# Mutating a nanobody against a RidA family protein

Target, a RidA family protein from Paracoccaceae: MKDRIFSGSPAEDFAGFAKAVIDGPVIHVSGSLGPDADGTFPDSVEAQLENALASVSGALEQAGASLADVKTVRVYITEAGFAKGVAQVLKTHFDAVRPTNTLLVCQLPAPGAKVEIEVSASRR

Starting nanobody (VHH): QLQLVESGGGLVQAGGSMRLSCAASGSDDNSLMGWHRQAPGKQRELVAAIYLTDTLYDDSVKGRFTISRDNTKNTVYLQMNSLKVEDTAVYYCARAFSVFNDDFYWGQGTQVTVSS

Predicted starting complex, target first:
């Protein structure tokens, strides 16, 4: 079984990490930002979070899992006022799944980024 | 809209030199920039990366290739010396938004062909 999933980003080689790690039934996914395909960040926190969840979903699919298998969610936003938009998007994707959630307000490492999401999943 | 524009590729004899350029619109100094290459029938592989002043090189190019950045021009360079036929590939510039985040995007690529 493939136990490391890489996006191919130069950051993975530079900083020694993977997009996802498969550890038995548990899948750990690195934090994902929400840029569009052209490298720009959409204006809304909701659009960024949808993009980030698509990235998370793609990594989980390579691991043989899906968003339905997510057990923990951590969300990092740059402004407390984004929490309502985050909640709306998360409910759409997770209302039937009900993972744990932690939301923090903090700086993010890329200009224009408003949200980052980190998940773990478990297949059994 | 962010763009990466590679230039400087072409045909060169083995043992020769070539300099690739990657101009980035709207980028800042905190981004990680990299050069990757893809030879026919092979997977794309990292050649070199630069973050601030720190650099990383693939073992196959150490001592022959040098990555550098000119922040006044928002441009990253790859100086390729002592070129070998196995360096023949399409060379892609890449930009990651952070050294600790895998989100990134490619430029269009530039062909480098090394002839014997």
């Amino acid at each position: 079984m493939k136990d490391r999933i890489f996006s191919g980003s130069p950051a993975e080689d530079f900083a020694g990490f993977a997009k996802a790690v498969i550890d038995g039934p548990v899948i750990h996914v690195s934090g994902s930002l929400g840029p569009d395909a052209d490298g720009t960040f959409p204006d809304s926190v909701e659009a960024q979070l949808e993009n980030a969840l698509a990235s998370v979903s793609g990594a989980l699919e390579q691991a043989g899992a899906s968003l339905a298998d997510v057990k923990t969610v951590r969300v990092y936003i740059t402004e407390a006022g984004f929490a309502k938009g985050v909640a709306q998007v998360l409910k759409t994707h997770f209302d039937a799944v009900r993972p744990t959630n932690t939301l923090l307000v903090c700086q993010l490492p890329a200009p224009g980024a408003k949200v980052e999401i980190e998940v773990s999943a478990s297949r059994r | 809209q962010l763009q990466l524009v590679e230039s400087g590729g072409g045909l060169v004899q083995a043992g020769g030199s070539m300099r690739l350029s990657c101009a980035a619109s709207g980028s800042d100094d905190n981004s990680l920039m990299g050069w990757h290459r893809q030879a026919p029938g092979k997977q794309r592989e990292l050649v070199a990366a630069i973050y601030l002043t720190d650099t990383l090189y693939d073992d196959s190019v150490k001592g022959r290739f040098t990555i550098s950045r000119d922040n006044t021009k928002n441009t990253v360079y790859l100086q390729m010396n002592s070129l070998k036929v196995e360096d023949t590939a399409v060379y892609y510039c890449a930009r990651a938004f952070s050294v600790f985040n895998d989100d990134f995007y490619w430029g269009q690529g530039t062909q480098v062909t090394v002839s014997s």

The site includes target loop S7–S9, the adjoining helix P10–A15, nearby F17 and K19, much of S30–F41, and P109 and A110. The binder's CDR3 reaches across these segments, while CDR1, CDR2 and framework residues gather around the helix. Numbering is sequential along each chain and follows no antibody scheme.

All structures and outcomes here are computed predictions, and real binding may differ. Each variant is built on the baseline, the best design so far, and compared with it.

## 1. A49Y

A49, in the binder's CDR2, rests against target F14. A49Y is predicted to be neutral for binding and is not kept.

The tyrosine reaches target P10 as well as F14, and binder D54 and V99 gain contacts with the helix. However, binder L32 and H36 leave P10, and L46 leaves target D13. The gains and losses plausibly cancel.

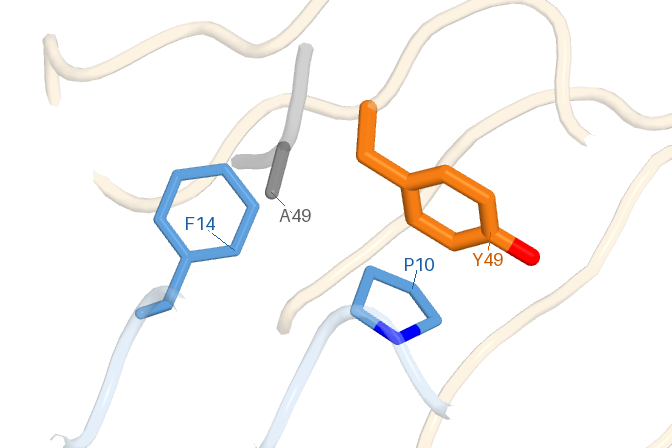
A49Y beside target P10 and F14, with the old side chain gray, the new one orange and target residues blue. The close-ups each come from a single predicted structure, whose polar contacts are dashed; the text goes by what most predictions agree on, which may be fewer bonds.

## 2. V99P

V99, in CDR3, contacts target F14. With V99P, the binder ends up binding better in the prediction, and this becomes the baseline.

Proline meets the same F14, so the contacts do not explain the gain. Its ring restricts the backbone and may hold CDR3 in a shape suited to the site.

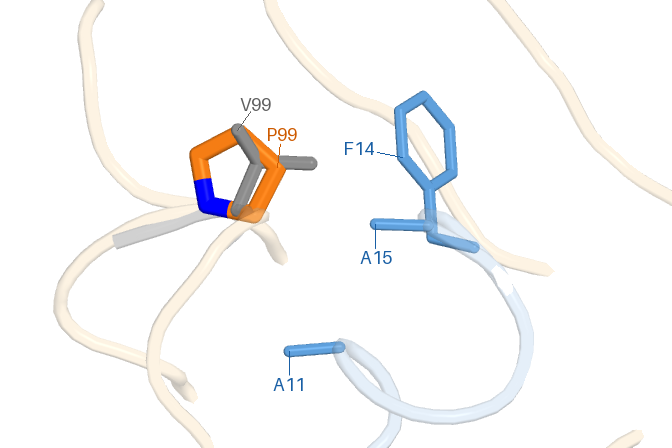
V99P beside target A11, F14 and A15.

## 3. L32M/F97N

L32 in CDR1 lies against target P10, A11 and F14, and F97 in CDR3 against target P35, G39 and F41. The binder carrying L32M/F97N is predicted to underperform the baseline by a wide margin and is dropped.

No reliable bound arrangement emerges. Putting a small polar amide against a largely nonpolar patch could be costly, but the two mutations cannot be judged separately.

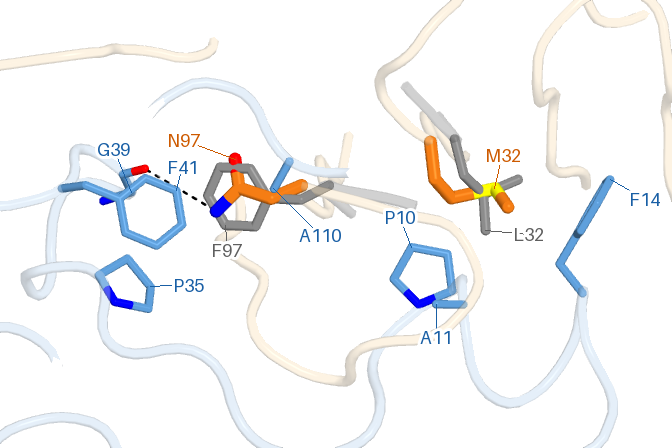
L32M/F97N with target P10, A11, F14, P35, G39, F41 and A110.

## 4. D102T

D102 in CDR3 hydrogen-bonds to target S7 and, through its backbone, S9. It also touches target F17, forms a salt bridge with K19 and sits near the like-charged E12. D102T is classed as affinity-reducing in the prediction, so the baseline stands.

Threonine hydrogen-bonds to K19 and makes a backbone bond to S7. The charge repulsion is gone, but so is the salt bridge, and binder N101 loses its bonds to target G31 and E116. These losses may outweigh the relief.

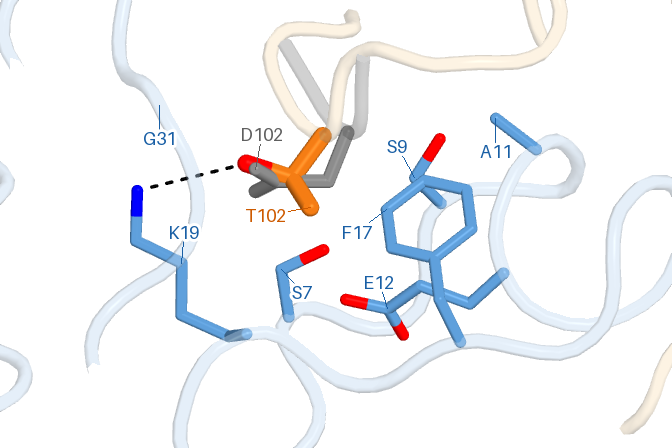
D102T among target S7, S9, E12, F17, K19 and G31.

## 5. A49Y

With P99 in the binder, A49 only grazes target F14. In summary, A49Y is a large predicted setback here and is discarded.

The tyrosine contacts target P10 alone, while binder H36 loses P10, L56 loses target D13 and L2 loses target G39. The ring probably crowds the helix and shifts how the binder sits.

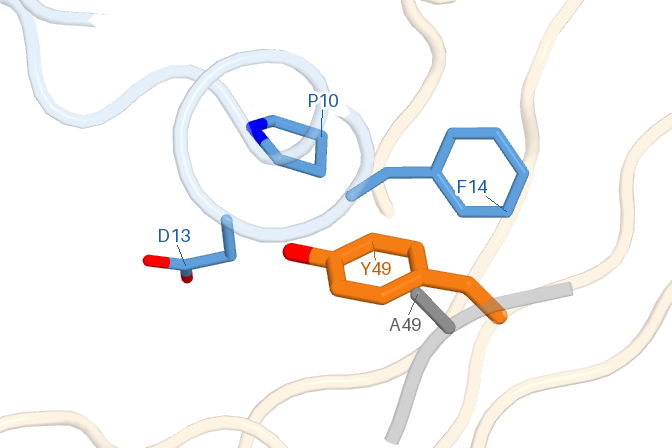
A49Y near target P10, D13 and F14.

## 6. F97W/F104I

Within CDR3, F97 contacts target P35, G39 and F41, and F104 lies along target S7–P10. F97W/F104I is predicted to render the binder far less potent at binding, and neither mutation is retained.

The complex cannot be modelled with confidence, leaving no contacts to interpret. Tryptophan may be too large for its patch, though either mutation could be responsible.

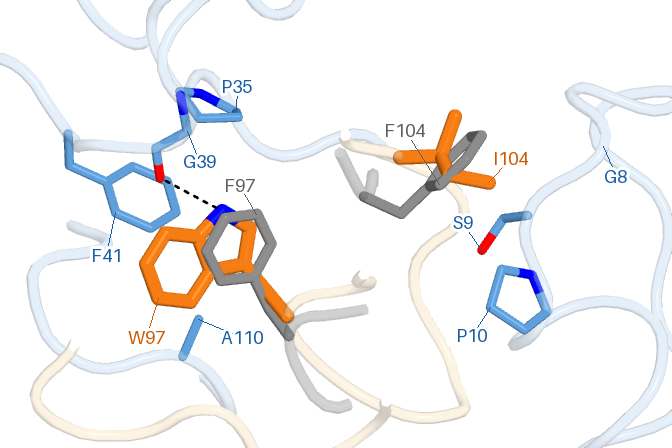
F97W/F104I with target G8–P10, P35, G39, F41 and A110.

## 7. F97T

This variant replaces only the binder's F97, whose ring meets target P35, G39 and F41. F97T is predicted to be unfavorable for binding, and phenylalanine stays.

Threonine retains just P35, and binder L2 loses G39. A new backbone bond from binder D102 to target S7 does not compensate. A short polar side chain seems unable to span this patch.

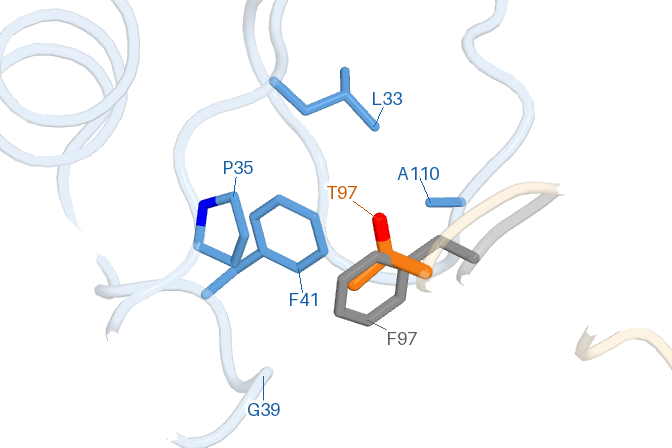
F97T near target L33, P35, G39, F41 and A110.

## 8. F104L

The binder's F104 covers target S7–P10, where the loop enters the helix. With F104L, the binder is expected to end up binding worse, so the baseline is unchanged.

Leucine touches only P10. Binder A49 gains contact with the helix, but framework residues L2, H36 and L46 lose target G39, P10 and D13, respectively. Losing the loop together with this framework support may explain the decline.

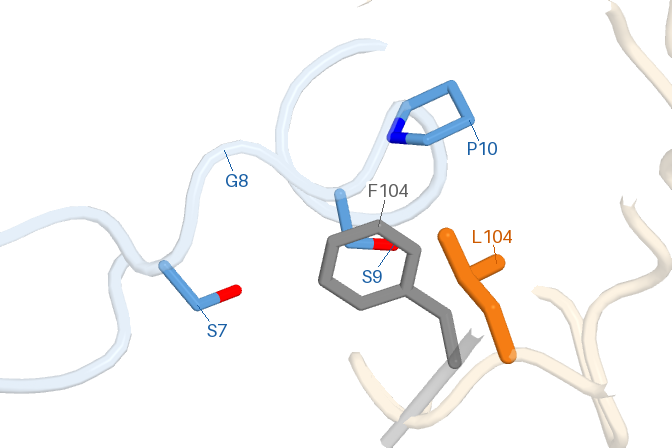
F104L beside target S7, G8, S9 and P10.

## 9. S98F

S98 in CDR3 sits against target P109. The binder carrying S98F underperforms the baseline in modelled binding and is set aside.

Phenylalanine keeps P109 and adds target L33 and A110. Meanwhile, binder N101 loses L33 and its hydrogen bonds to target G31 and E116. The ring appears to gain its contacts at a neighbor's expense.

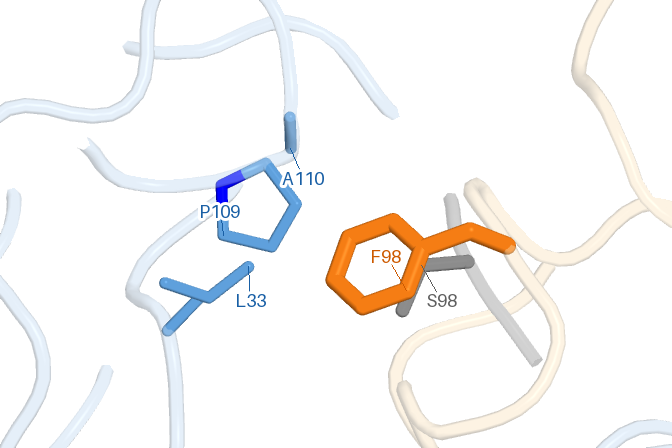
S98F with target L33, P109 and A110.

## 10. S98W

The same binder serine, next to target P109, now becomes tryptophan. The prediction classes S98W as strongly affinity-reducing, and serine remains.

The larger ring still touches only P109, and binder N101 loses its bond to target E116. These changes hardly explain so large a drop, but both aromatic substitutions suggest that bulk fits poorly here.

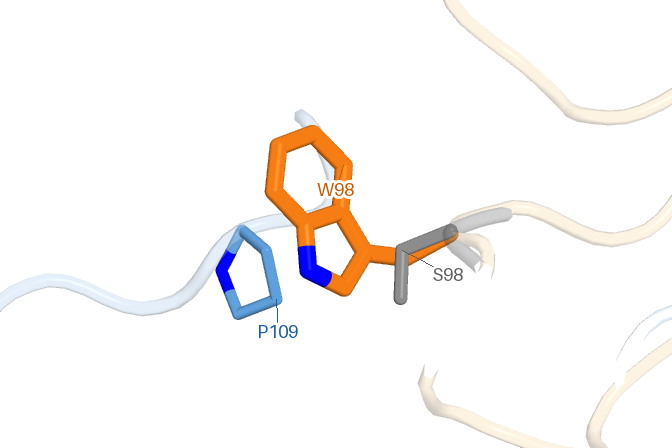
S98W beside target P109.

## 11. N101S/D102T

In CDR3, N101 touches target L33 and hydrogen-bonds to target E116 and the G31 backbone. Its neighbor D102 bonds to target S7 and S9 and pairs with K19, close to E12. Taken together, N101S/D102T is a predicted improvement and joins V99P in the baseline.

S101 trades the asparagine's contacts for a backbone hydrogen bond to target S9. T102 bonds to K19 and, through its backbone, S7, while binder A96 gains target P10. Since D102T alone does worse on the same baseline, serine makes the difference in this pairing, perhaps by restoring a bond to S9 while threonine avoids repelling E12. Its effect without threonine is unknown.

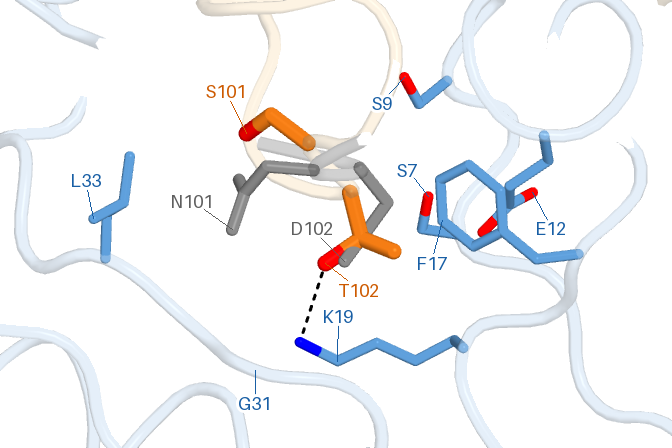
N101S/D102T among target S7, S9, E12, F17, K19, G31 and L33.

## 12. A49Y

In the updated baseline, binder A49 still makes only faint contact with target F14. A49Y is expected to make the binder much less potent at binding and is rejected.

Tyrosine again reaches target P10, while binder L46 loses P10 and T102 loses target E12. In each background the ring costs contacts elsewhere, which suggests there is little spare room beside the helix.

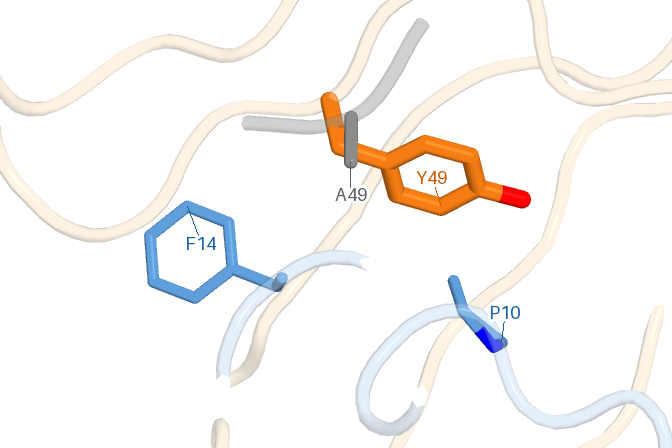
A49Y next to target P10 and F14.

## 13. D54V

D54 in CDR2 touches target F14. D54V is computed to be neutral for binding and is not carried forward.

Valine makes the same contact, and no others change. This position probably depends little on either negative charge or added hydrophobicity.

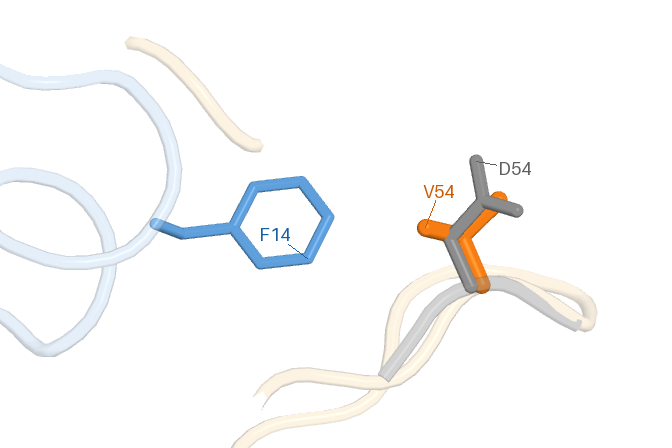
D54V beside target F14.

## 14. S98Y/F104T

Binder S98 contacts target P109, and binder F104 runs along target S7–P10. As for S98Y/F104T, predicted binding ends up worse, and the baseline holds.

Tyrosine adds target L33 and A110, while threonine hydrogen-bonds to S9 but gives up S7, G8 and P10. Binder A96 and P99 lose the helix, and D103 loses its bond to the L33 backbone. Either bulk at 98 or reduced nonpolar contact at 104 could contribute.

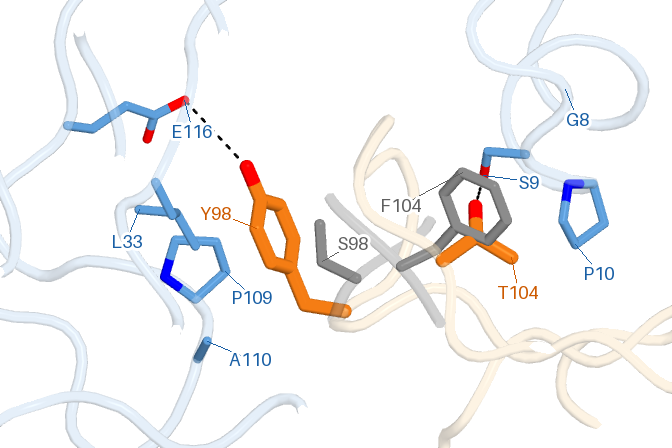
S98Y/F104T with target G8–P10, L33, P109, A110 and E116.

## 15. S101D

Binder S101 hydrogen-bonds to target S9 through its backbone. The binder carrying S101D falls far short of the baseline in predicted binding and is dropped.

That bond survives, but binder A96, T102 and D103 lose contact with target P10, E12 and L33, respectively. A likely cause is the added negative charge, close to the binder's own D103 and in a region containing target E12 and E116.

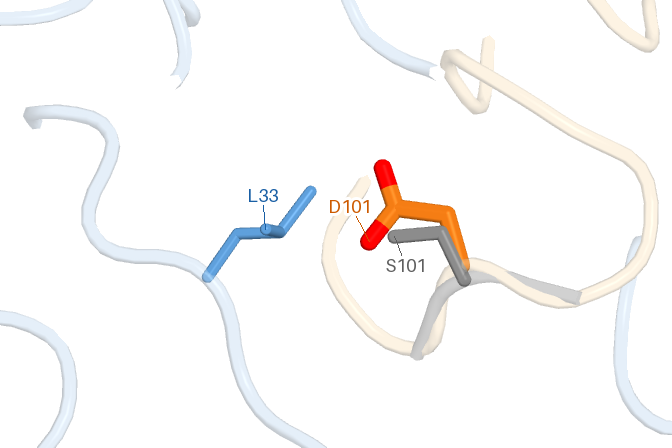
S101D near target L33.

## 16. Y51M

Y51 in CDR2 lies against target F14. Y51M is classed as sharply reducing predicted affinity, so tyrosine is retained.

Methionine still reaches F14, but binder P99 no longer does. A flat, rigid ring may seat F14 among its binder partners in a way that a flexible chain cannot.

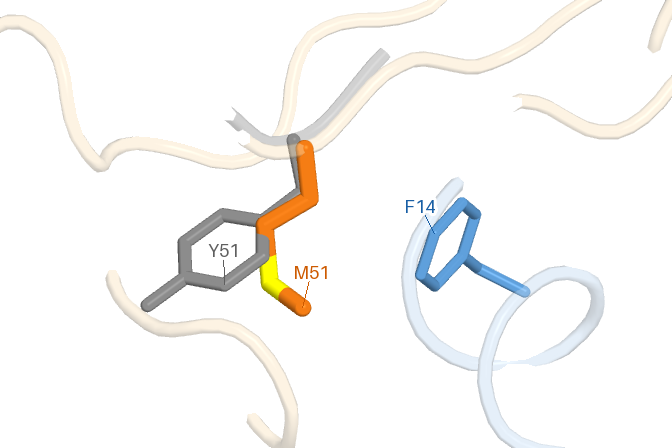
Y51M beside target F14.

## 17. L56R

L56 in CDR2 contacts target D13 and F14. L56R amounts to a predicted setback and is not kept.

Arginine stays against F14 and hydrogen-bonds to its backbone, but loses D13 and forms no salt bridge with it. The new bond probably fails to repay the lost packing and the cost of confining a long, charged side chain.

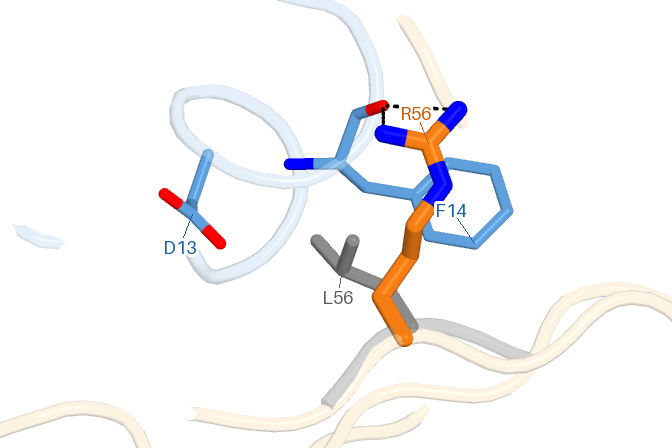
L56R with target D13 and F14.

## 18. F104V

The binder's F104, spanning target S7–P10, is shortened to valine. F104V is predicted to render the binder more potent at binding and enters the baseline.

Valine keeps S9 and P10. Binder R95 gains a hydrogen bond to the target G39 backbone and Y105 reaches target D38, although F97 loses G39, T102 loses target E12 and D103 loses its bond to target L33. The compact side chain may let CDR3 settle toward D38 and G39. Leucine and threonine each miss either S9 or P10, though in different sequence backgrounds.

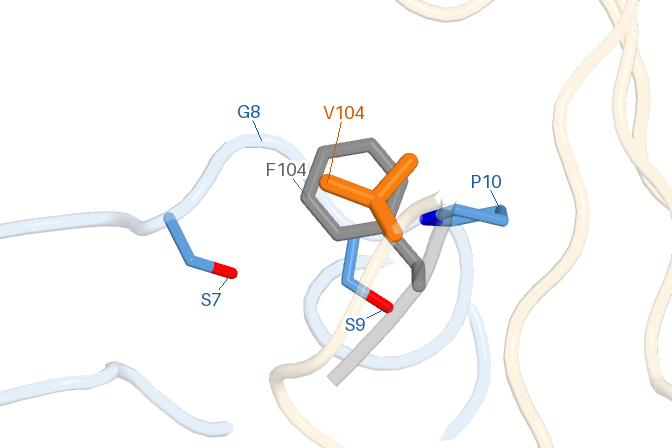
F104V beside target S7, G8, S9 and P10.

## The resulting design

The best design carries V99P/N101S/D102T/F104V: QLQLVESGGGLVQAGGSMRLSCAASGSDDNSLMGWHRQAPGKQRELVAAIYLTDTLYDDSVKGRFTISRDNTKNTVYLQMNSLKVEDTAVYYCARAFSPFSTDVYWGQGTQVTVSS

It is predicted to bind far better than the starting nanobody, and its interface is modelled with confidence. All the retained mutations lie in CDR3.

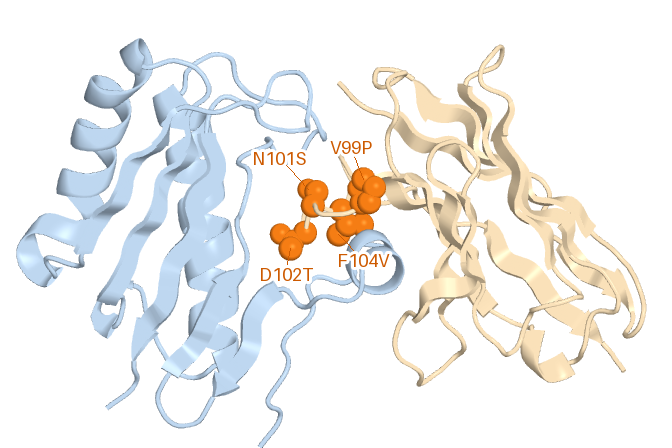
The final complex, with the target pale blue, the binder pale orange and side chains that differ from the start as orange spheres.

## What this target wants from a binder

The predictions favor a close, largely nonpolar fit around target P10 and F14. Binder L32, H36, L46, A94, A96 and V104 surround P10, while L32, Y51, L56 and P99 meet F14. Among the residues tried, the preferences are an aromatic ring at 51, leucine at 56 and proline at 99. Position 54 accepts aspartate or valine.

Along target S7–S9 and K19, the predictions favor small, uncharged polar residues at binder 101 and 102, introduced together and anchored largely by backbone hydrogen bonds. With that pair present, valine suits 104, where it still touches target S9 and P10. Phenylalanine is preferred at 97 to cover target P35 and F41, while binder R95, Y105 and the N-terminus engage target D38 and G39.

The predictions argue against aromatic bulk at binder 49 or 98, a short polar residue at 97, negative charge at 101, methionine at 51 and arginine at 56. Several of these add a contact locally while costing others, so the favored side chain is the one that also leaves the surrounding interface well seated.